# Nanobody mutants against a Ligilactobacillus agilis flavodoxin-like protein

A loop tryptophan, with two more tryptophans and a serine-rich loop nearby, marked the site studied on the flavodoxin-like domain-containing protein of Ligilactobacillus agilis. All structures and binding effects described here were computed, and none was tested in the laboratory.

Target sequence: MIPMNDRLVIYFSQTKRTEKIANLIGQACKASPYPIQVTVPYSSKDLDWTLPNSRANQEMENPAARPDLKPLKLELTGEPKIFLGYPLWWSQAPRAINTFLDTYDLSGYKLYLFCTSGSSSIDKSVRELSKTYPQLNIQAAHRFANDTTLAQIETWLKSL

Starting nanobody (VHH): QLQLQESGPGLVKPSETLSLTCTVSGGSVSLKRVTWGWIRQPPGKGLEWIGHIDHSGSTNYNPSLENRVTISVDTSKNQFSLKLSSVTAADTAVYYCAREDLGPDDKLHRGQGTLVTVSS

Predicted structure:
Amino acid sequence: MIPMNDRLVIYFSQTKRTEKIANLIGQACKASPYPIQVTVPYSSKDLDWTLPNSRANQEMENPAARPDLKPLKLELTGEPKIFLGYPLWWSQAPRAINTFLDTYDLSGYKLYLFCTSGSSSIDKSVRELSKTYPQLNIQAAHRFANDTTLAQIETWLKSL
Amino acid sequence: QLQLQESGPGLVKPSETLSLTCTVSGGSVSLKRVTWGWIRQPPGKGLEWIGHIDHSGSTNYNPSLENRVTISVDTSKNQFSLKLSSVTAADTAVYYCAREDLGPDDKLHRGQGTLVTVSS
């Protein structure tokens, strides 16, 4: 079967919450999501925000941090709409998203951002990514709660 | 252990101001890297985010409510509060105070909730 190239779903997730949403978007779009994976996995101590020197704290306090990624083979033929998802870390995208955007030139594609958070808006992360990557063609951005349903995702997709 | 307890009148007349307080124990409202916020659930509907405030006093409100909402902190009492002005029957809901952890775990800690009915 020749794969459909009209939509790509790409995400970063460390606690499964963003992965769940990416899987629902992939189900709605009939596209298998591509995980962004760091070469050195995060341990639970790395993710513990209460430890001042944890890896997540250090990365987010440094705008230039670029954790290394495992290679991704993206199917970009056919000019797909690209959905890029991430959890909010201190209201921003994790630095792995910056490494991904440094590595893969998406400037020729329509980009749709999504995030997961308890209640924090995606807006600050979109502003900061737009400043760092002014060449990106960001068409829409949306925050999903942890209890988001497939029907809610389908409604959002129809509004695009 | 962090505990959040809502308090305030359960009945508010239309056009008046809904006022709720959240008392925080087992933690400080001055804690950095969290937000202190309010969420509501109208009867038969899903949860609706109202807004939050952080340690610096910076607020962020749901755009659909922002002209009617004030969230504030009283550090001396370890409390934060909600004022929602010009209420109507559509503001009848269970109101929850909450703390959102902003780190990678993104936990949301909620109180038990308090029903506020807007009625003549």
């Amino acid at each position: 079967m020749i794969p459909m190239n009209d939509r790509l779903v790409i995400y970063f997730s460390q606690t499964k919450r963003t992965e769940k949403i990416a899987n629902l978007i992939g189900q709605a779009c009939k596209a298998s999501p591509y995980p962004i994976q760091v070469t050195v996995p995060y341990s639970s101590k790395d993710l513990d925000w209460t430890l001042p020197n944890s890896r997540a704290n250090q990365e987010m306090e440094n705008p230039a941090a670029r954790p290394d990624l495992k290679p991704l083979k993206l199917e970009l033929t056919g000019e797909p709409k690209i959905f890029l998802g991430y959890p909010l870390w201190w209201s921003q995208a994790p630095r792995a998203i910056n490494t991904f955007l440094d590595t893969y030139d998406l400037s020729g594609y329509k980009l749709y951002l999504f995030c997961t958070s308890g209640s924090s808006s995606i807006d600050k992360s979109v502003r900061e990514l737009s400043k760092t990557y002014p060449q990106l063609n960001i068409q829409a951005a949306h925050r999903f709660a942890n209890d988001t349903t497939l029907a809610q995702i389908e409604t959002w997709l129809k509004s695009l | 252990q962090l505990q959040l307890q809502e308090s305030g009148p359960g009945l508010v007349k239309p056009s008046e101001t809904l006022s709720l307080t959240c008392t925080v124990s087992g933690g400080s409202v001055s804690l950095k890297r969290v937000t202190w916020g309010w969420i509501r659930q109208p009867p038969g509907k899903g949860l609706e985010w109202i807004g939050h405030i952080d340690h610096s006093g910076s607020t962020n409100y749901n755009p659909s409510l922002e002209n009617r909402v004030t969230i504030s902190v009283d550090t001396s009492k370890n409390q934060f509060s909600l004022k929602l002005s010009s209420v109507t029957a559509a503001d009848t809901a269970v109101y929850y105070c909450a703390r959102e952890d902003l780190g990678p775990d993104d936990k949301l800690h909620r109180g038990q909730g308090t029903l506020v009915t807007v009625s003549s």

Residues are numbered sequentially along each chain, without an antibody scheme. Both chains have an L47 and a W49. Every mutation was in the binder, and the starting nanobody served as the first lead.

## G103Y

Scoring of G103Y against the target placed its predicted binding far below that of the current lead. In CDR3, G103 had only grazed target W49, L88 and W90, and the tyrosine mutant could not be placed reliably. There was probably no room for a ring so close to the tryptophans.

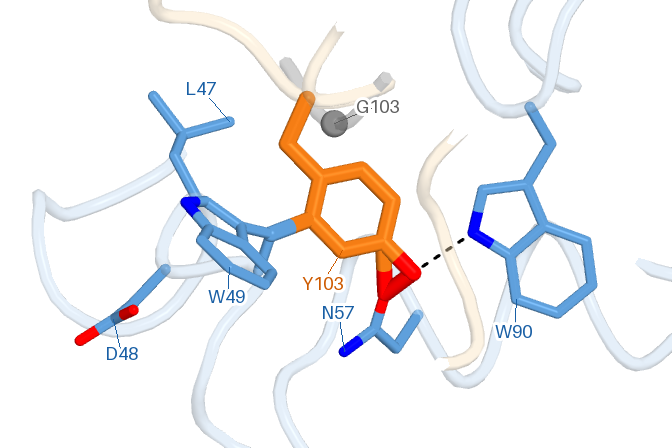
G103Y beside target W49, N57 and W90, with the old residue in gray, the new one in orange and the target's residues in blue. Here and below, any dashes link polar atoms that lie close in one sampled model; the discussion ignores those that don't recur across predictions.

## D101A

Relative to the current lead, D101A was predicted to bind worse, and it was dropped. D101 of CDR3 had rested against target W49, whereas the alanine mutant had no dependable binding mode. Trimming the side chain may have removed support for that indole ring.

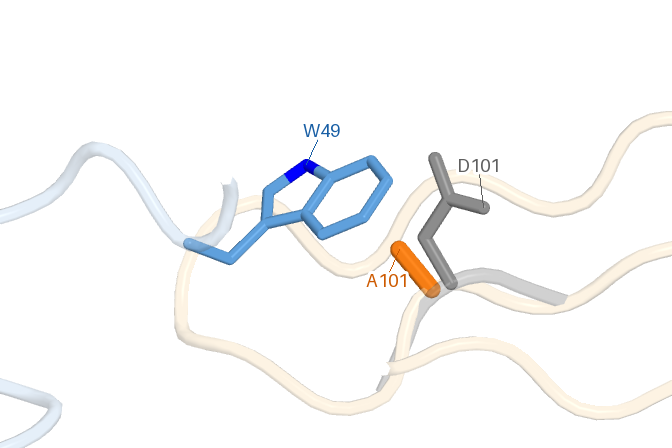
D101A with target W49.

## D105P

D105P made the modeled interaction stronger than the current lead's and was carried forward. In CDR3, D105 had hydrogen-bonded to target W49 and, through its backbone, to target R17. Proline instead lay against target T15 and L47.

Target W49 gained a hydrogen bond from binder D101 and a backbone-to-backbone bond with binder P104. Meanwhile, P104 lost its contact with target L47, and binder R33 lost its hydrogen bond to target N57 and its salt bridge to target E61. Proline restricts backbone rotation, so it may have favored a loop shape that fitted well enough to outweigh these losses.

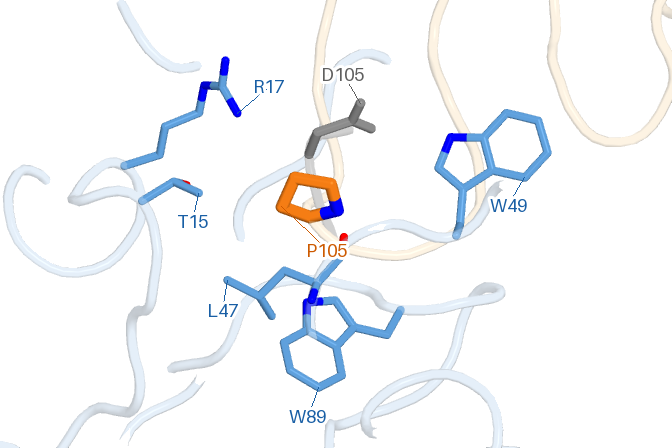
D105P among target T15, R17, L47, W49 and W89.

## D101R

In silico, the D101R mutant's affinity declined steeply relative to the current lead, which now carried D105P. D101 had both touched and hydrogen-bonded to target W49, and no trustworthy complex emerged with arginine. Like alanine, arginine lacks the carboxylate, which suggested that a short hydrogen-bond acceptor suited this spot.

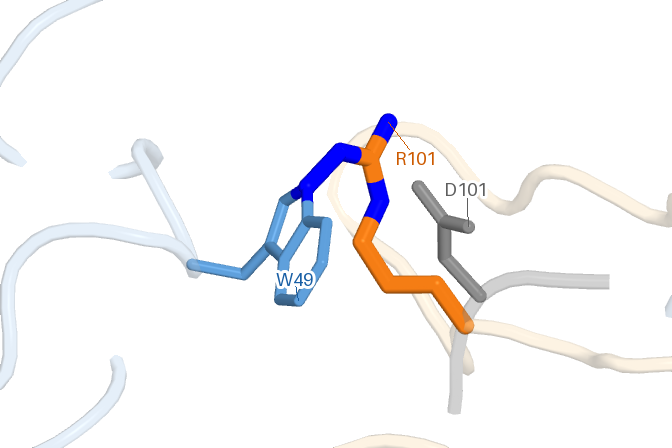
D101R with target W49.

## D106S

Compared with the current lead, D106S produced looser predicted binding and was set aside. D106 of CDR3, initially salt-bridged to target R17, by now only skimmed that residue and target P87, L88, W89 and T116. Serine made a backbone-to-backbone hydrogen bond with target L88, touched target S117 and bonded to the backbone of target G118. However, binder D101 and P104 both lost their hydrogen bonds to target W49, which may have cost more than serine added.

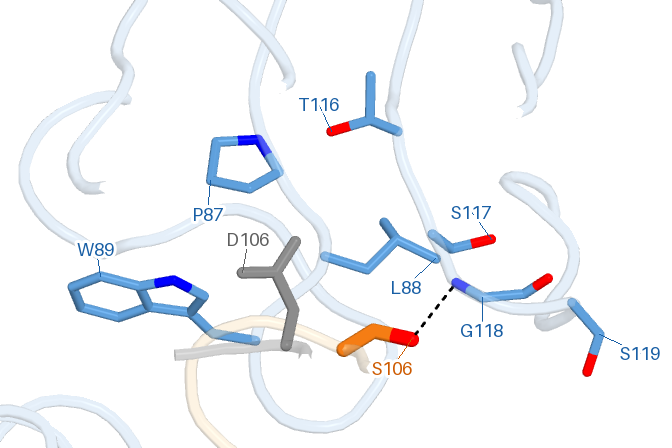
D106S near target L88, W89, S117 and G118.

## L102I

Built from the current lead, the L102I mutant was computed to be much the weaker binder. L102 of CDR3 had leaned on target W90, with a hydrogen bond joining their backbones. The isoleucine mutant found no convincing fit. Isoleucine matches leaucine in size but branches next to the backbone, which could have disturbed both interactions.

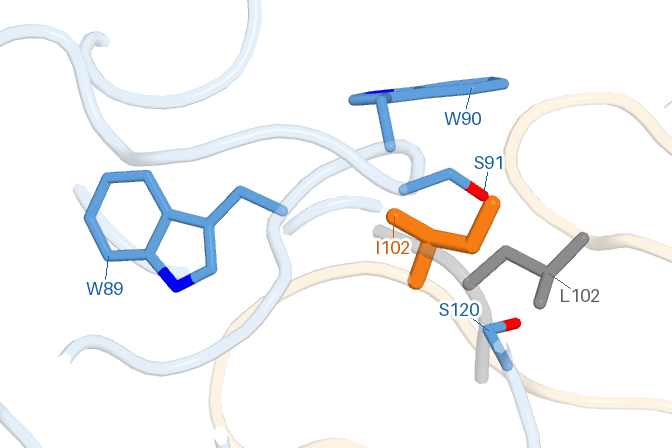
L102I near target W89, W90, S91 and S120.

## L102W

L102W scored far below the current lead in predicted binding. Leucine's side-chain and backbone contacts with target W90 gave way to an uncertain arrangement. Taken with isoleucine, this suggested that the site favored leucine's particular shape, and that being hydrophobic was not enough.

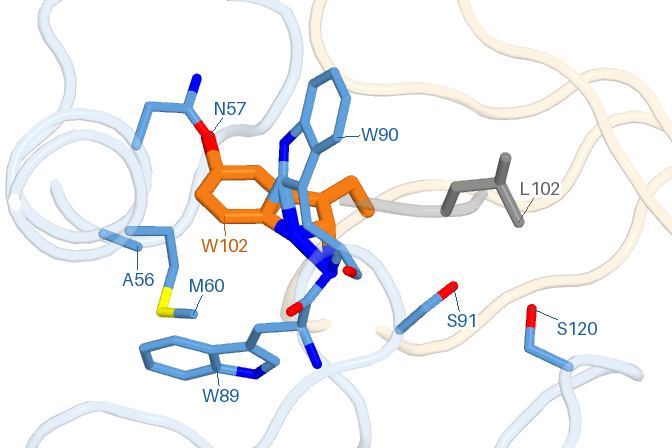
L102W among target A56, N57, M60, W89 and W90.

## G103E

Relative to the current lead, G103E was expected to bind far worse. Glycine had lightly brushed target W49 and W90, and the glutamate mutant's position on the target remained unresolved. An acidic and an aromatic replacement had now both fared badly, pointing to a shortage of space or to a backbone turn that needed glycine.

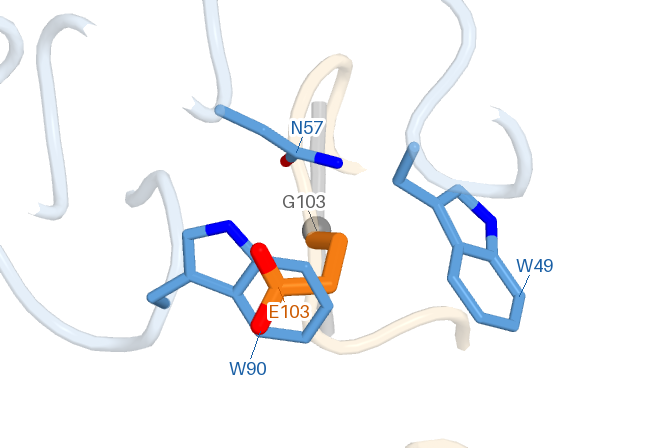
G103E laid onto the earlier design's pose, with target W49, N57 and W90.

## P105F

P105F made the computed interaction much weaker than the current lead's. Proline had nestled against target T15 and L47, while phenylalanine yielded no reliable complex. The earlier gain over aspartate therefore seemed to reflect proline's compact, constrained ring more than its nonpolar character alone.

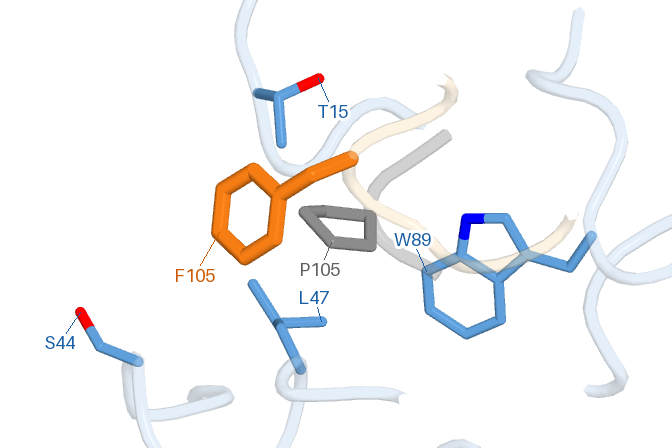
P105F near target T15, S44, L47 and W89.

## V34A

In silico, the V34A mutant's affinity was about on par with the current lead, so valine stayed. Either side chain at this CDR1 position contacted target W49. With alanine, binder R33 regained its bonds to target N57 and E61, and binder R99 reached target W49. In exchange, the binder's framework W49 left target S119, and binder E100 lost its hold on target G118. These changes may have roughly canceled out.

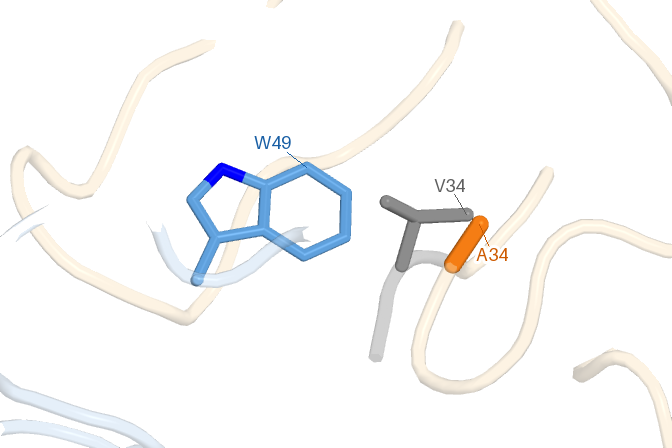
V34A beside target W49, with the old binder laid onto the new pose.

## E100D

Compared with the current lead, E100D produced far looser predicted binding. E100 of CDR3 had lain along the target's serine-rich loop, hydrogen-bonding to the backbone of G118, S119 and S120 and to both serine side chains. The aspartate mutant could not be positioned with confidence. It kept the charge but was one methylene shorter, so its carboxylate probably fell short of those donors.

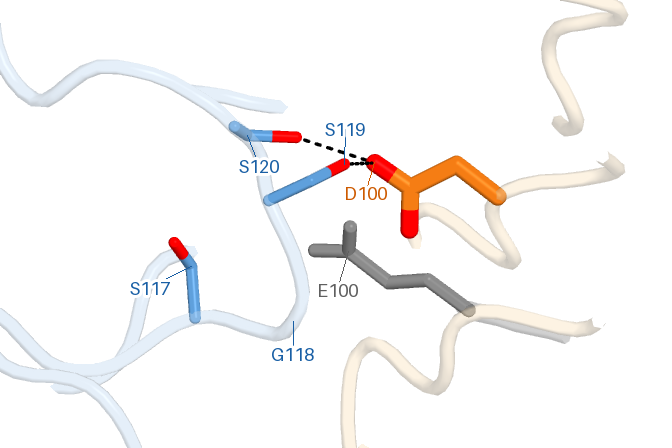
E100D beside target S117, G118, S119 and S120.

## D106N

Built from the current lead, the D106N mutant was predicted to be the stronger binder, and the mutation joined D105P. Where aspartate had made only glancing contacts, asparagine hydrogen-bonded to the backbone of target L88. Binder H52 in CDR2 gained contact with target S119, and binder P104 returned to target L47, although binder E100 lost its bonds to target S120.

Removing the charge seemed insufficient as an explanation, since serine had fared worse. Asparagine keeps aspartate's shape while adding a hydrogen-bond donor, which may have let it engage the target backbone without disrupting the bonds to target W49.

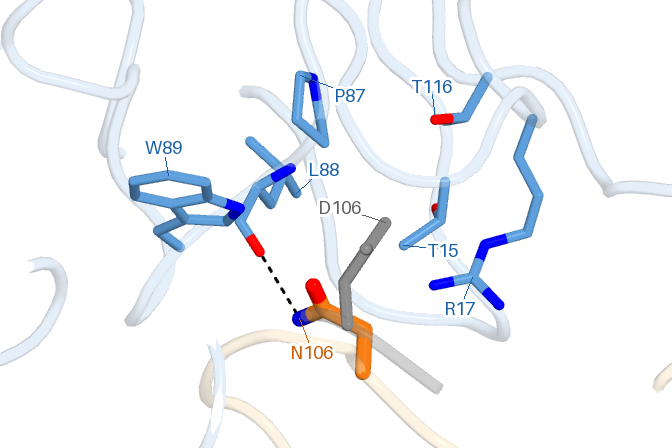
D106N among target R17, P87, L88, W89 and T116.

## R33G

Scoring of R33G placed its predicted binding above that of the current lead, and it was kept alongside D105P and D106N. In that lead, R33 of CDR1 had pressed against target W49 and W90 without its original salt bridge. Glycine scarcely reached either ring, and no contacts were gained elsewhere, so the contacts did not explain the improvement. Relief of crowding was one possibility.

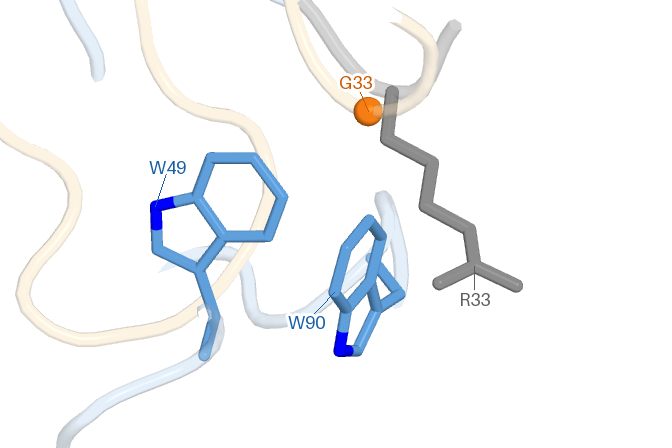
R33G with target W49 and W90.

## K107W

Relative to the current lead, K107W was predicted to bind far worse. K107 of CDR3 had made only marginal contact with target R17, and the tryptophan mutant settled into no clear binding mode. So slight a contact could not account for the drop, though the rigid indole may have crowded the interface or reshaped the loop.

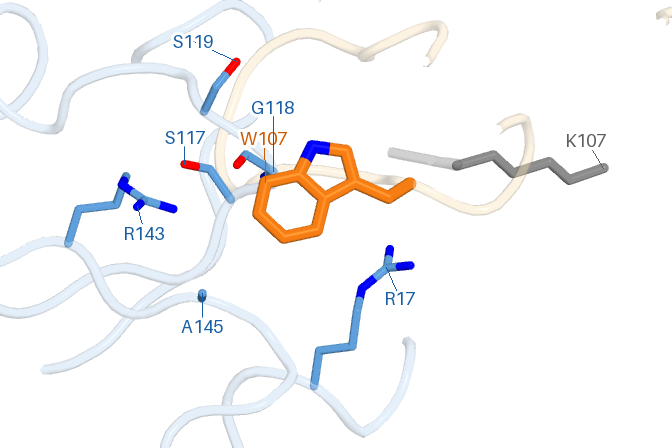
K107W laid onto the earlier design's pose, with target R17, S117, G118, S119 and R143.

## L108H

L108H left the modeled interaction about as strong as the current lead's and was not adopted. L108 of CDR3 had no consistent target contact, whereas histidine touched target G118. Binder L31, P104 and P105 gained contacts with target W49, W90 and T15, respectively. These gains were perhaps offset as P104 left target L47 and binder N106 lost its bond to the backbone of target L88.

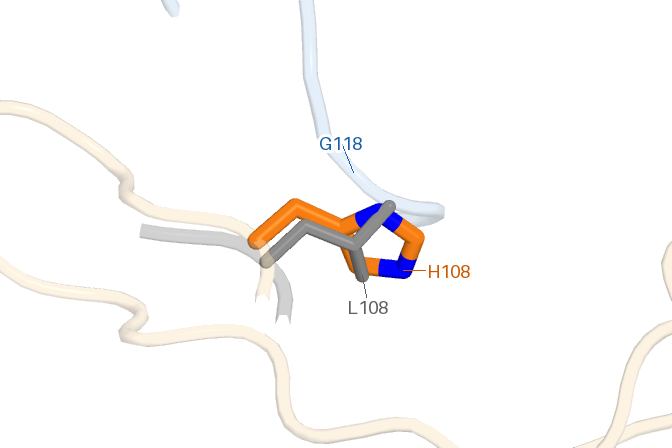
L108H with target G118.

## D105P, D106N and R33G combined

The best design carried D105P, D106N and R33G. It was predicted to bind far better than the starting nanobody, and its interface was modeled with confidence.

Final sequence: QLQLQESGPGLVKPSETLSLTCTVSGGSVSLKGVTWGWIRQPPGKGLEWIGHIDHSGSTNYNPSLENRVTISVDTSKNQFSLKLSSVTAADTAVYYCAREDLGPPNKLHRGQGTLVTVSS

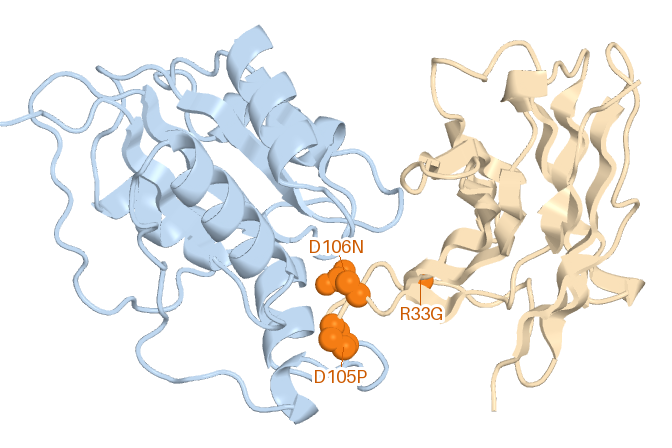
The whole final complex, with the target in pale blue, the binder in pale orange and the mutations R33G, D105P and D106N as orange spheres.

The predictions favored an interface carried by CDR3. They called for glutamate at binder position 100 to reach target G118, S119 and S120, aspartate at 101 to hydrogen-bond to target W49, leucine at 102 against target W90, and glycine at 103. Binder P104, never varied, contacted target L47, A56 and W89 and bonded to the backbone of target W49. Compact proline was preferred at 105, and at 106 a neutral amide that could reach the backbone of target L88. In the final model, both of these residues also bonded to target R17 through their own backbones.

Outside CDR3, binder W49 and H52 met target S119, and binder L47 met target D147, though none of the three was mutated. Glycine was favored over arginine at binder position 33, while 34 tolerated alanine and 108 tolerated histidine. The predictions argued against bulky aromatics at 102, 103, 105 and 107, against replacing D101 or G103, and against serine at 106. Even the conservative mutations E100D and L102I were strongly disfavored, suggesting that this site required a close match in side-chain length and branching.